# Fitting a nanobody to a SnoaL-like protein

How can one binder suit a surface that mixes charged side chains, exposed hydrophobic groups and bare backbone? That is the problem posed by this site on a SnoaL-like domain-containing protein from Raineyella, where helices lie beside strands and loops.

Target, possibly one domain of the protein: MDISGDLSALFETYSTLLAEGDLDHLARLYVYPAMVIAPHARLVVADQDQTRRFFAGSLKGYAEKGIVASQPAVTWSDQPGRGVAAAYVTFTNLDAEGREVNQEHYCYQLVQIDGWWKIATITPLLA

Starting nanobody: QVQLVESGGGLVQAGGSLRLSCAASGSLSSNSVMGWYRQAPGKERELVAAIQSSGDFTYYADSVKGRFTISRDNAKNTVYLQMNSLKPEDTAVYYCAAFDFIWGEVYWGQGTQVTVSS

Co-folded model of the target and the binder:
């Protein structure tokens, strides 16, 4: 079972939709409720509207820093059970000349719904 | 490195208002979130309100919806919590926090006491 290929495809789709500003389809990559989990926060993301609004703000913040694209790399993945997965993903944010501006690092838990992998849990990681 | 400096806490009668301020020094990542947490004696710290640094996303705990408003002034790098219709159960130490995805860290302010008397 090659979970790494499936998850890489998911995050490539994620980055493409974000760069295109297709927030409706981006929000469909999540299961709802989803959850942001960190030592200081357990935030429920209840619906697609909350996700769209968050990413609309993210796009504005990226534009202010000259970021036009994001390249994902799945640096680790595992499937501990049928229909559930975990991954570490590094996003390299790029300017219009293709130069690295910064990076973001996340741990994800994912579930498979009707044959599609969807993000259920998001944990920001140390850079 | 980001440092957070809070102000605006104090003693107020029930039904009153306070405005908390949190000034951030340094730069946060493009996808950062700032917010306010509170901790009452004997209770766990809870998220009260949060605002995305670069957008319109806001979050409010159910217990404060309609009474508290979070906002930001990007020119001053400052986040505010306007607390109206205060109740004794709002009594707590309020902490400003910032989550910076570039450094993978949470930055905390020192906390400011809010006391709401009956």
């Amino acid at each position: 079972m090659d979970i790494s290929g499936d998850l890489s495809a998911l995050f490539e789709t994620y980055s493409t939709l974000l760069a295109e500003g297709d927030l409706d389809h981006l929000a469909r990559l999540y299961v709802y409720p989803a959850m942001v989990i960190a030592p200081h926060a357990r935030l429920v993301v209840a619906d697609q509207d909350q996700t769209r609004r968050f990413f609309a703000g993210s796009l504005k913040g990226y534009a202010e820093k000259g970021i036009v694209a994001s390249q994902p790399a799945v640096t680790w993945s595992d499937q501990p059970g049928r229909g559930v997965a975990a991954a570490y993903v590094t996003f390299t944010n790029l300017d219009a000349e293709g130069r690295e501006v910064n990076q973001e690092h996340y741990c994800y838990q994912l579930v498979q719904i009707d044959g599609w992998w969807k993000i259920a849990t998001i944990t920001p990681l140390l850079a | 490195q980001v440092q957070l400096v809070e102000s605006g806490g104090g003693l107020v009668q029930a039904g009153g208002s306070l405005r908390l301020s949190c000034a951030a020094s340094g730069s946060l990542s493009s996808n950062s979130v700032m917010g306010w947490y509170r901790q009452a004696p004997g209770k766990e710290r809870e998220l009260v309100a949060a605002i995305q640094s670069s957008g319109d996303f806001t979050y409010y705990a159910d217990s404060v919806k309609g009474r508290f408003t979070i906002s930001r002034d990007n020119a001053k790098n400052t986040v505010y919590l306007q607390m109206n219709s205060l109740k004794p159960e709002d009594t707590a130490v309020y902490y400003c926090a910032a989550f910076d995805f570039i450094w993978g860290e949470v930055y905390w302010g020192q906390g400011t006491q809010v006391t709401v008397s009956s």

Every structure here, and every gain, loss or lack of change in binding, is a computational estimate. Residues are numbered sequentially along each chain, without an antibody numbering scheme. Substitutions are always in the binder, and each candidate is built on and compared with the reference, the best design so far.

## Contacts around the three CDRs

Q: Binder D56, in CDR2, only grazes target R53. What does D56M do?

A: It is predicted to weaken binding, and the candidate cannot be placed with confidence. Methionine removes a negative charge near a basic stretch of helix, which may matter even without close contact.

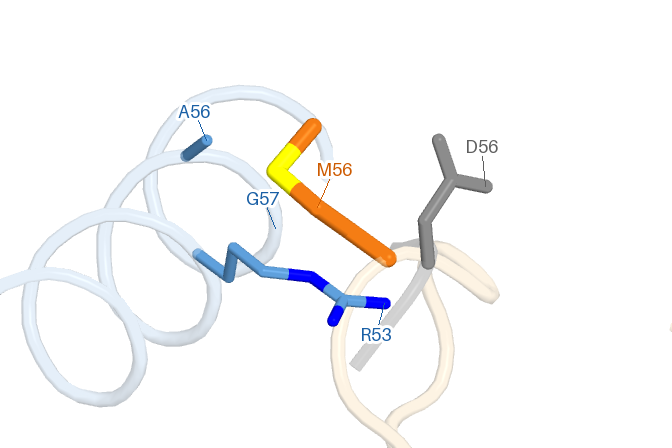
D56M laid onto the reference pose near target R53, A56 and G57, with the old side chain gray, the new one orange and target residues blue. In every panel, a dashed line is a polar contact in that particular model; the text follows the consensus of the predictions, so the two can differ.

Q: Binder V106, in CDR3, brushes target H40. How does the slightly larger side chain of V106L fare?

A: Computed binding goes down, and no reliable pose emerges. So faint an original contact does little to explain why.

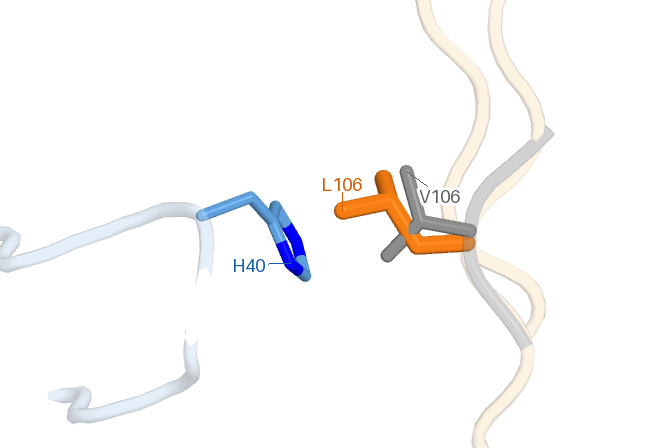
V106L laid onto the reference pose beside target H40.

Q: Binder S30, in CDR1, rests against target G61. What follows from S30K?

A: The candidate is a poorer predicted binder, with an uncertain placement. Glycine lets a neighbor come close to the helix, and a long, positive side chain may fit badly there, near target K60 and K65.

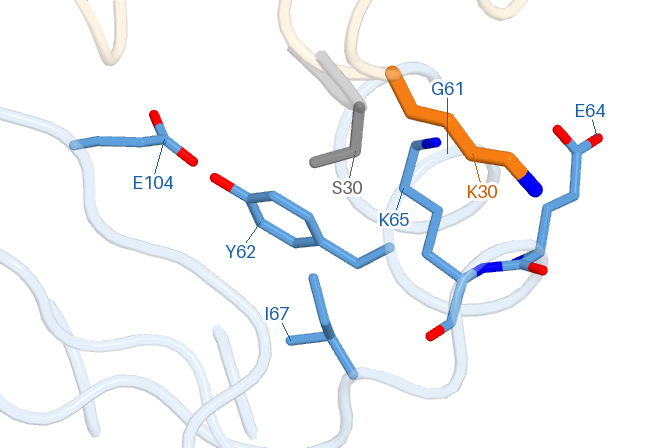
S30K laid onto the reference pose near target G61, E64 and K65.

Q: Binder I102, in CDR3, packs against target N102. What about I102T?

A: The modelled interaction gets stronger, and this candidate becomes the reference. Binder T102 still lies against target N102. Threonine keeps the branched shape but is smaller and carries a hydroxyl, which plausibly suits a polar neighbor.

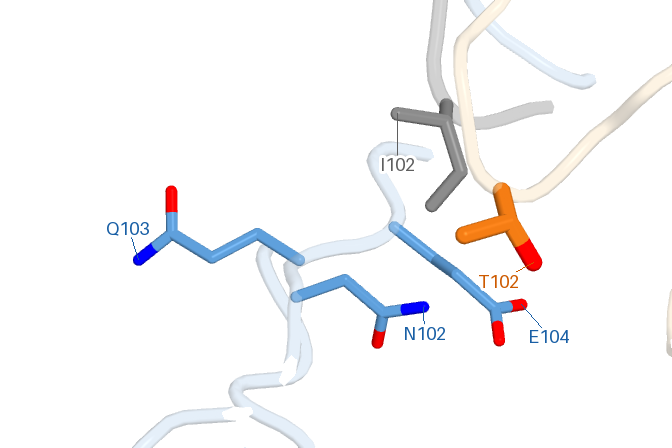
I102T beside target N102, Q103 and E104.

Q: Next along CDR3, binder W103 has no steady contact with the target. Does W103F matter?

A: Computed binding drops sharply, with no dependable pose. The contacts offer no explanation, though the tryptophan might support the loop's shape in this version of the binder.

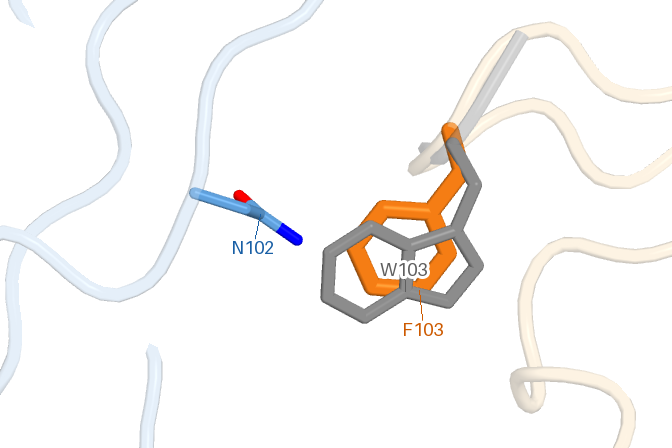
W103F laid onto the reference pose near target N102.

## CDR2, the target helix and their neighbors

Q: In the current reference, binder D56 lies against target G57 and forms a salt bridge with target K60. What happens with D56R?

A: The modelled interaction gets much weaker, and the pose is unresolved. Reversing the charge probably turns attraction to the lysine into repulsion. Like methionine, arginine gives up the acid.

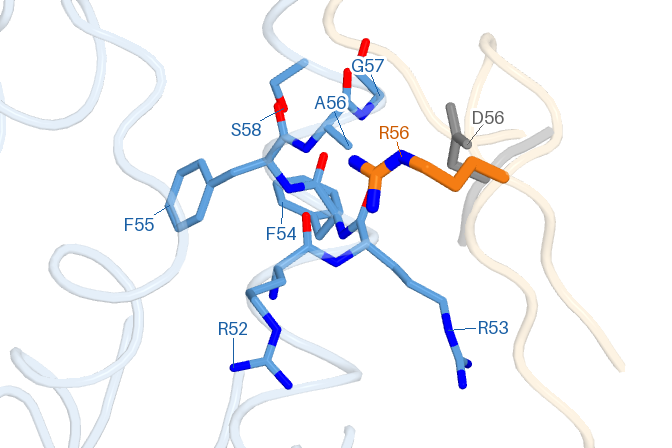
D56R laid onto the reference pose near target R53, A56 and G57.

Q: Binder Q52 packs against target F54 and G57 and hydrogen-bonds to target S58 and the F54 backbone. Binder S54 touches target G57, and binder T102 touches target N102. What does Q52G+S54N+T102S do?

A: This is a far poorer predicted binder, lacking a trustworthy pose. Removing the well-connected glutamine is a plausible cause, but the three substitutions cannot be judged separately.

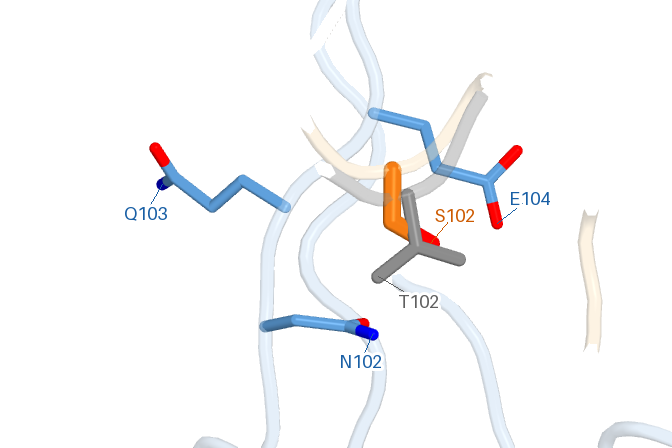
T102S laid onto the reference pose near target N102, Q103 and E104.

Q: Binder S30 touches target G61 and hydrogen-bonds to its backbone, while binder D56 meets target G57 and K60. The backbone of binder G104, in CDR3, hydrogen-bonds to that of target A127. How does S30Y+D56N+G104D fare?

A: Computed binding falls steeply, and no convincing pose is found. Bulk against the helix, loss of a salt bridge and a side chain in place of glycine could each contribute.

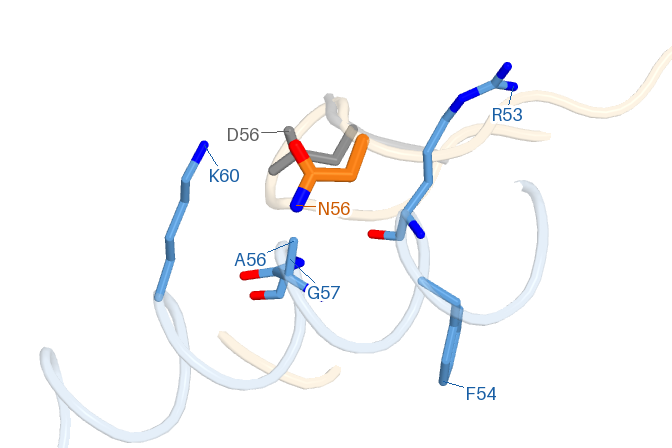
D56N laid onto the reference pose near target R53, G57 and K60.

## CDR3 and CDR1 along the strands and helix

Q: What if G104M alone alters the glycine whose backbone pairs with target A127?

A: It is predicted to weaken binding greatly, leaving the placement in doubt. Glycine may allow a backbone turn or a close approach that residues with side chains cannot manage.

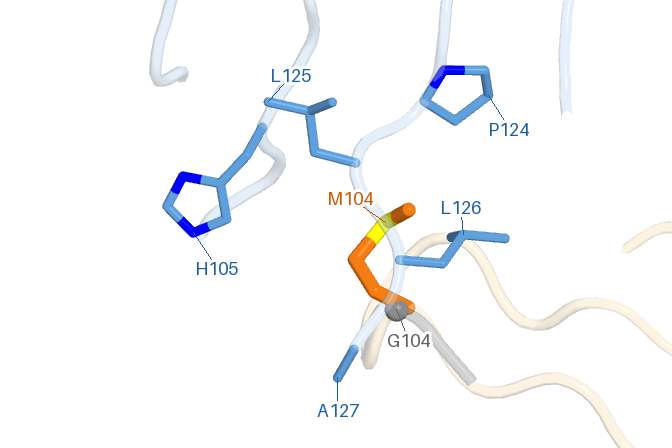
G104M laid onto the reference pose near target P124, L126 and A127.

Q: Binder N31, in CDR1, now hydrogen-bonds to target E104. Binder S54 touches target G57, and binder W103 has no steady partner. What comes of N31D+S54G+W103F?

A: The candidate is a better predicted binder, and all three substitutions pass into the reference. Binder D31 packs against target S58 and G61 and forms a salt bridge with target K65. The backbone of binder G54 hydrogen-bonds to target K60, and binder F103 lies against target K65 and N102.

Elsewhere, binder S29 gains a hydrogen bond and binder D100 a salt bridge, both to target K65. The backbone of binder S30 bonds to target E64, while binder D56 loses its bridge to target K60. Gathering partners around K65 may explain the gain, but no single substitution can take the credit. W103F alone was strongly unfavorable, so its effect seems to depend on context.

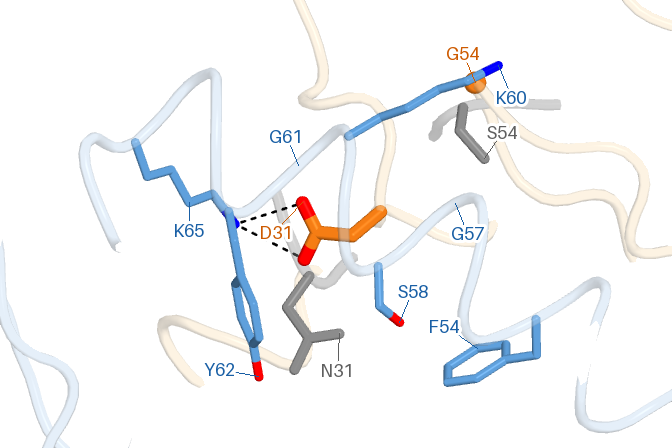
N31D and S54G near target S58, K60, G61 and K65.

Q: Binder D100, in CDR3, now forms a salt bridge with target K65. What is the effect of D100T?

A: Computed binding goes down. Binder T100 has no steady contact, binder S29 loses target K65, and binder T102 loses target Y62 and K65. New packing by binder F99 on target H40, and by binder F101 on target V36 and L43, apparently cannot compensate. The acid may help organize the contacts around the lysine.

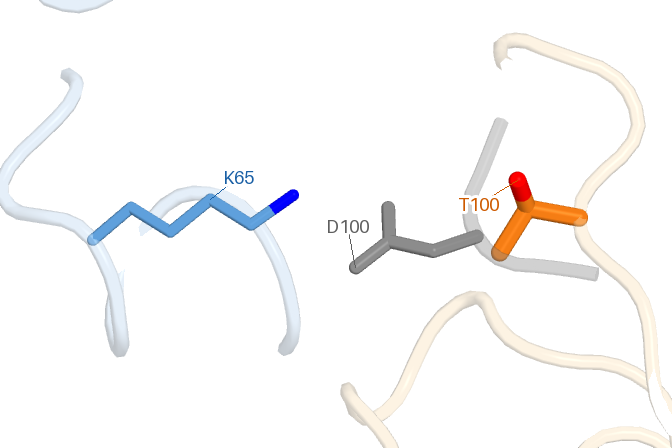
D100T beside target K65.

Q: Binder M34, in CDR1, makes no steady contact with the target. What does M34T change?

A: The modelled interaction gets much stronger, making this the reference. Binder T34 has no steady partner either, so contacts do not explain the gain. This position usually faces into a nanobody's core, and threonine might alter how the loops are held.

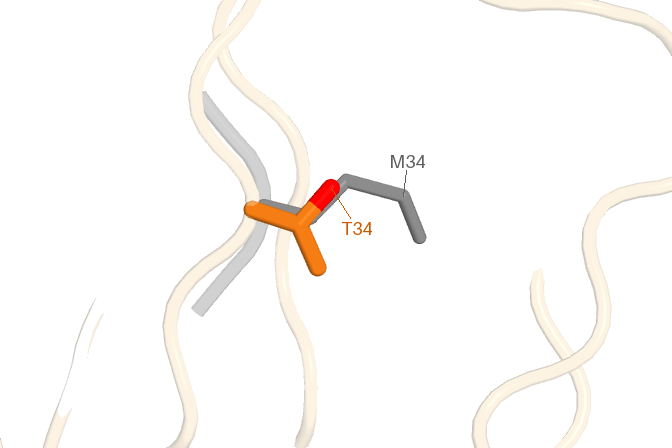
M34T, with no target residue close enough to be drawn.

## Packing by CDR3 and the other loops

Q: Binder T102 packs against target Y62 and K65, and its backbone hydrogen-bonds to target N102. How does T102L compare?

A: It is predicted to weaken binding. Leucine keeps the backbone bond and the Y62 contact but trades target K65 for G61, and binder F101 picks up target F54. Binder S29 and D31 lose their links to target K65, and D31 also leaves target G61. As with the original isoleucine, a larger hydrophobic side chain seems to suit this spot less well than threonine.

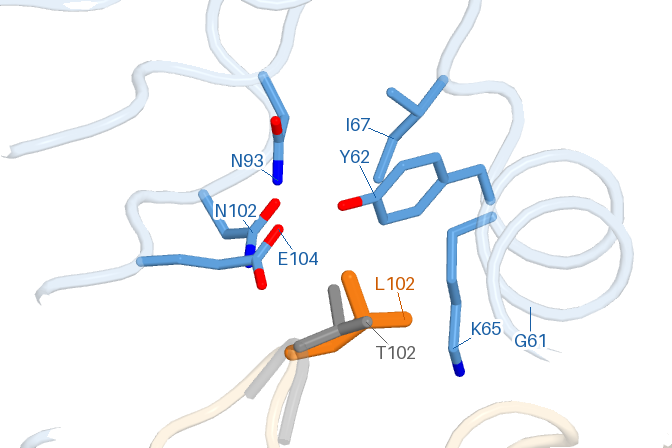
T102L among target G61, Y62, K65 and N102.

Q: Binder T102 meets target Y62, K65 and N102, binder G104 now just skims target L126, and binder V106 packs against that leucine. What about T102G+G104T+V106L?

A: Computed binding goes down a long way. Binder G102 only grazes target E104 and Y106, and binder T104 skims target Q103, L126 and A127. Binder L106 packs against target H40 and L126, and binder Y37 gains a hydrogen bond to the H40 backbone. However, binder S29 and F103 lose target K65, and binder E44 loses its salt bridge with target R42. CDR3 seems to loosen its hold, though the blame cannot be apportioned.

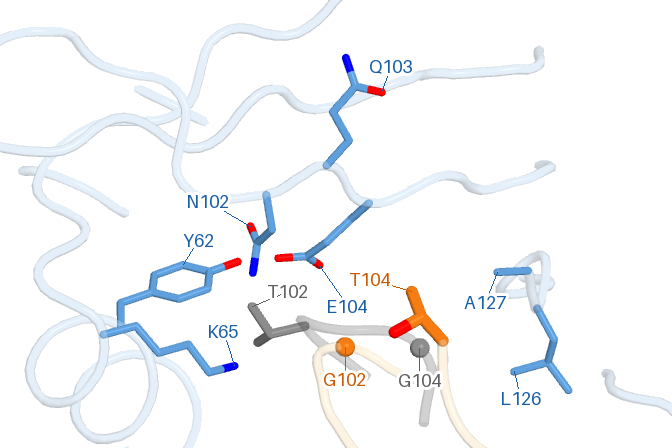
T102G and G104T near target Y62, K65, N102 and L126.

Q: Binder D31 touches target S58 and G61 and pairs with target K65, despite the like charge of target E64 nearby. Binder F57, in CDR2, packs against target L43, Q50, R53 and F54, and binder V106 against target L126. What does D31S+F57R+V106Y do?

A: The result is a much poorer predicted binder whose pose cannot be trusted. It removes an acid, replaces a well-packed ring with a positive charge near target R53, and enlarges position 106. Any of these could be responsible.

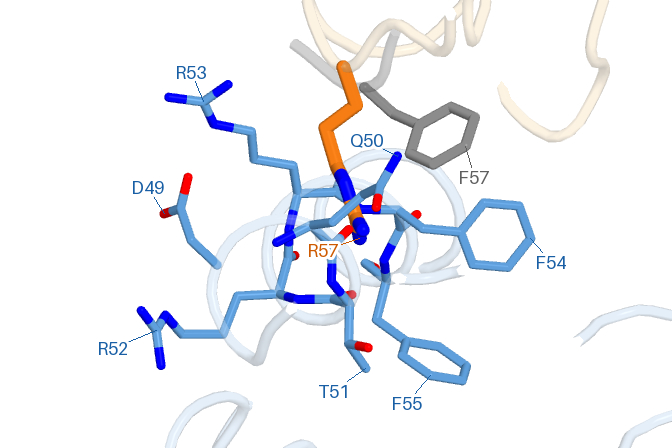
F57R laid onto the reference pose near target Q50, R53 and F54.

## The whole interface

The best design carries N31D+M34T+S54G+I102T+W103F. It is a far better predicted binder than the starting nanobody, and its interface is modelled with confidence.

Final sequence: QVQLVESGGGLVQAGGSLRLSCAASGSLSSDSVTGWYRQAPGKERELVAAIQSGGDFTYYADSVKGRFTISRDNAKNTVYLQMNSLKPEDTAVYYCAAFDFTFGEVYWGQGTQVTVSS

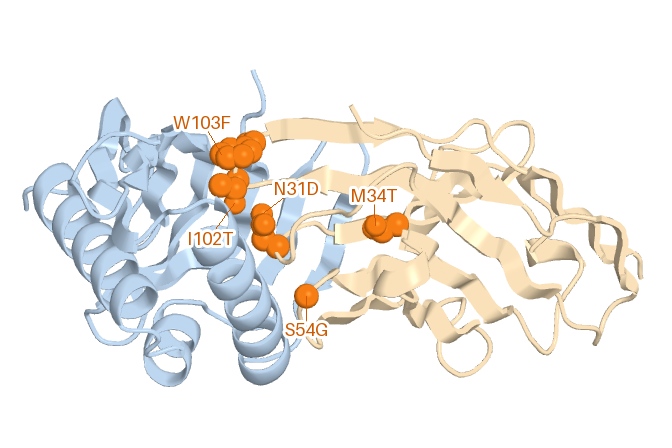
The final complex, with the target pale blue, the binder pale orange and the side chains that differ from the start shown as orange spheres.

The predictions favor surrounding target K65 with acids at binder positions 31 and 100, serine at 29, threonine at 102 and, in this context, phenylalanine at 103. They favor small residues against the helix, as with binder S30 and G54, and threonine at 34 for reasons the contacts leave open.

Binder Q52 and F57 supply hydrogen bonding and aromatic packing around target F54, though neither was tested alone. Binder F101 and V106 cover target P124 and L126. In the framework, binder Y37 and W108 pack against target H40, and binder E44 pairs with target R42.

The predictions argue against lysine at binder position 30, removing the acid at 56 or 100, large hydrophobic residues at 102, replacing glycine at 104 and enlarging valine at 106. Above all, they disfavor trading the contacts around target K65 for extra packing elsewhere.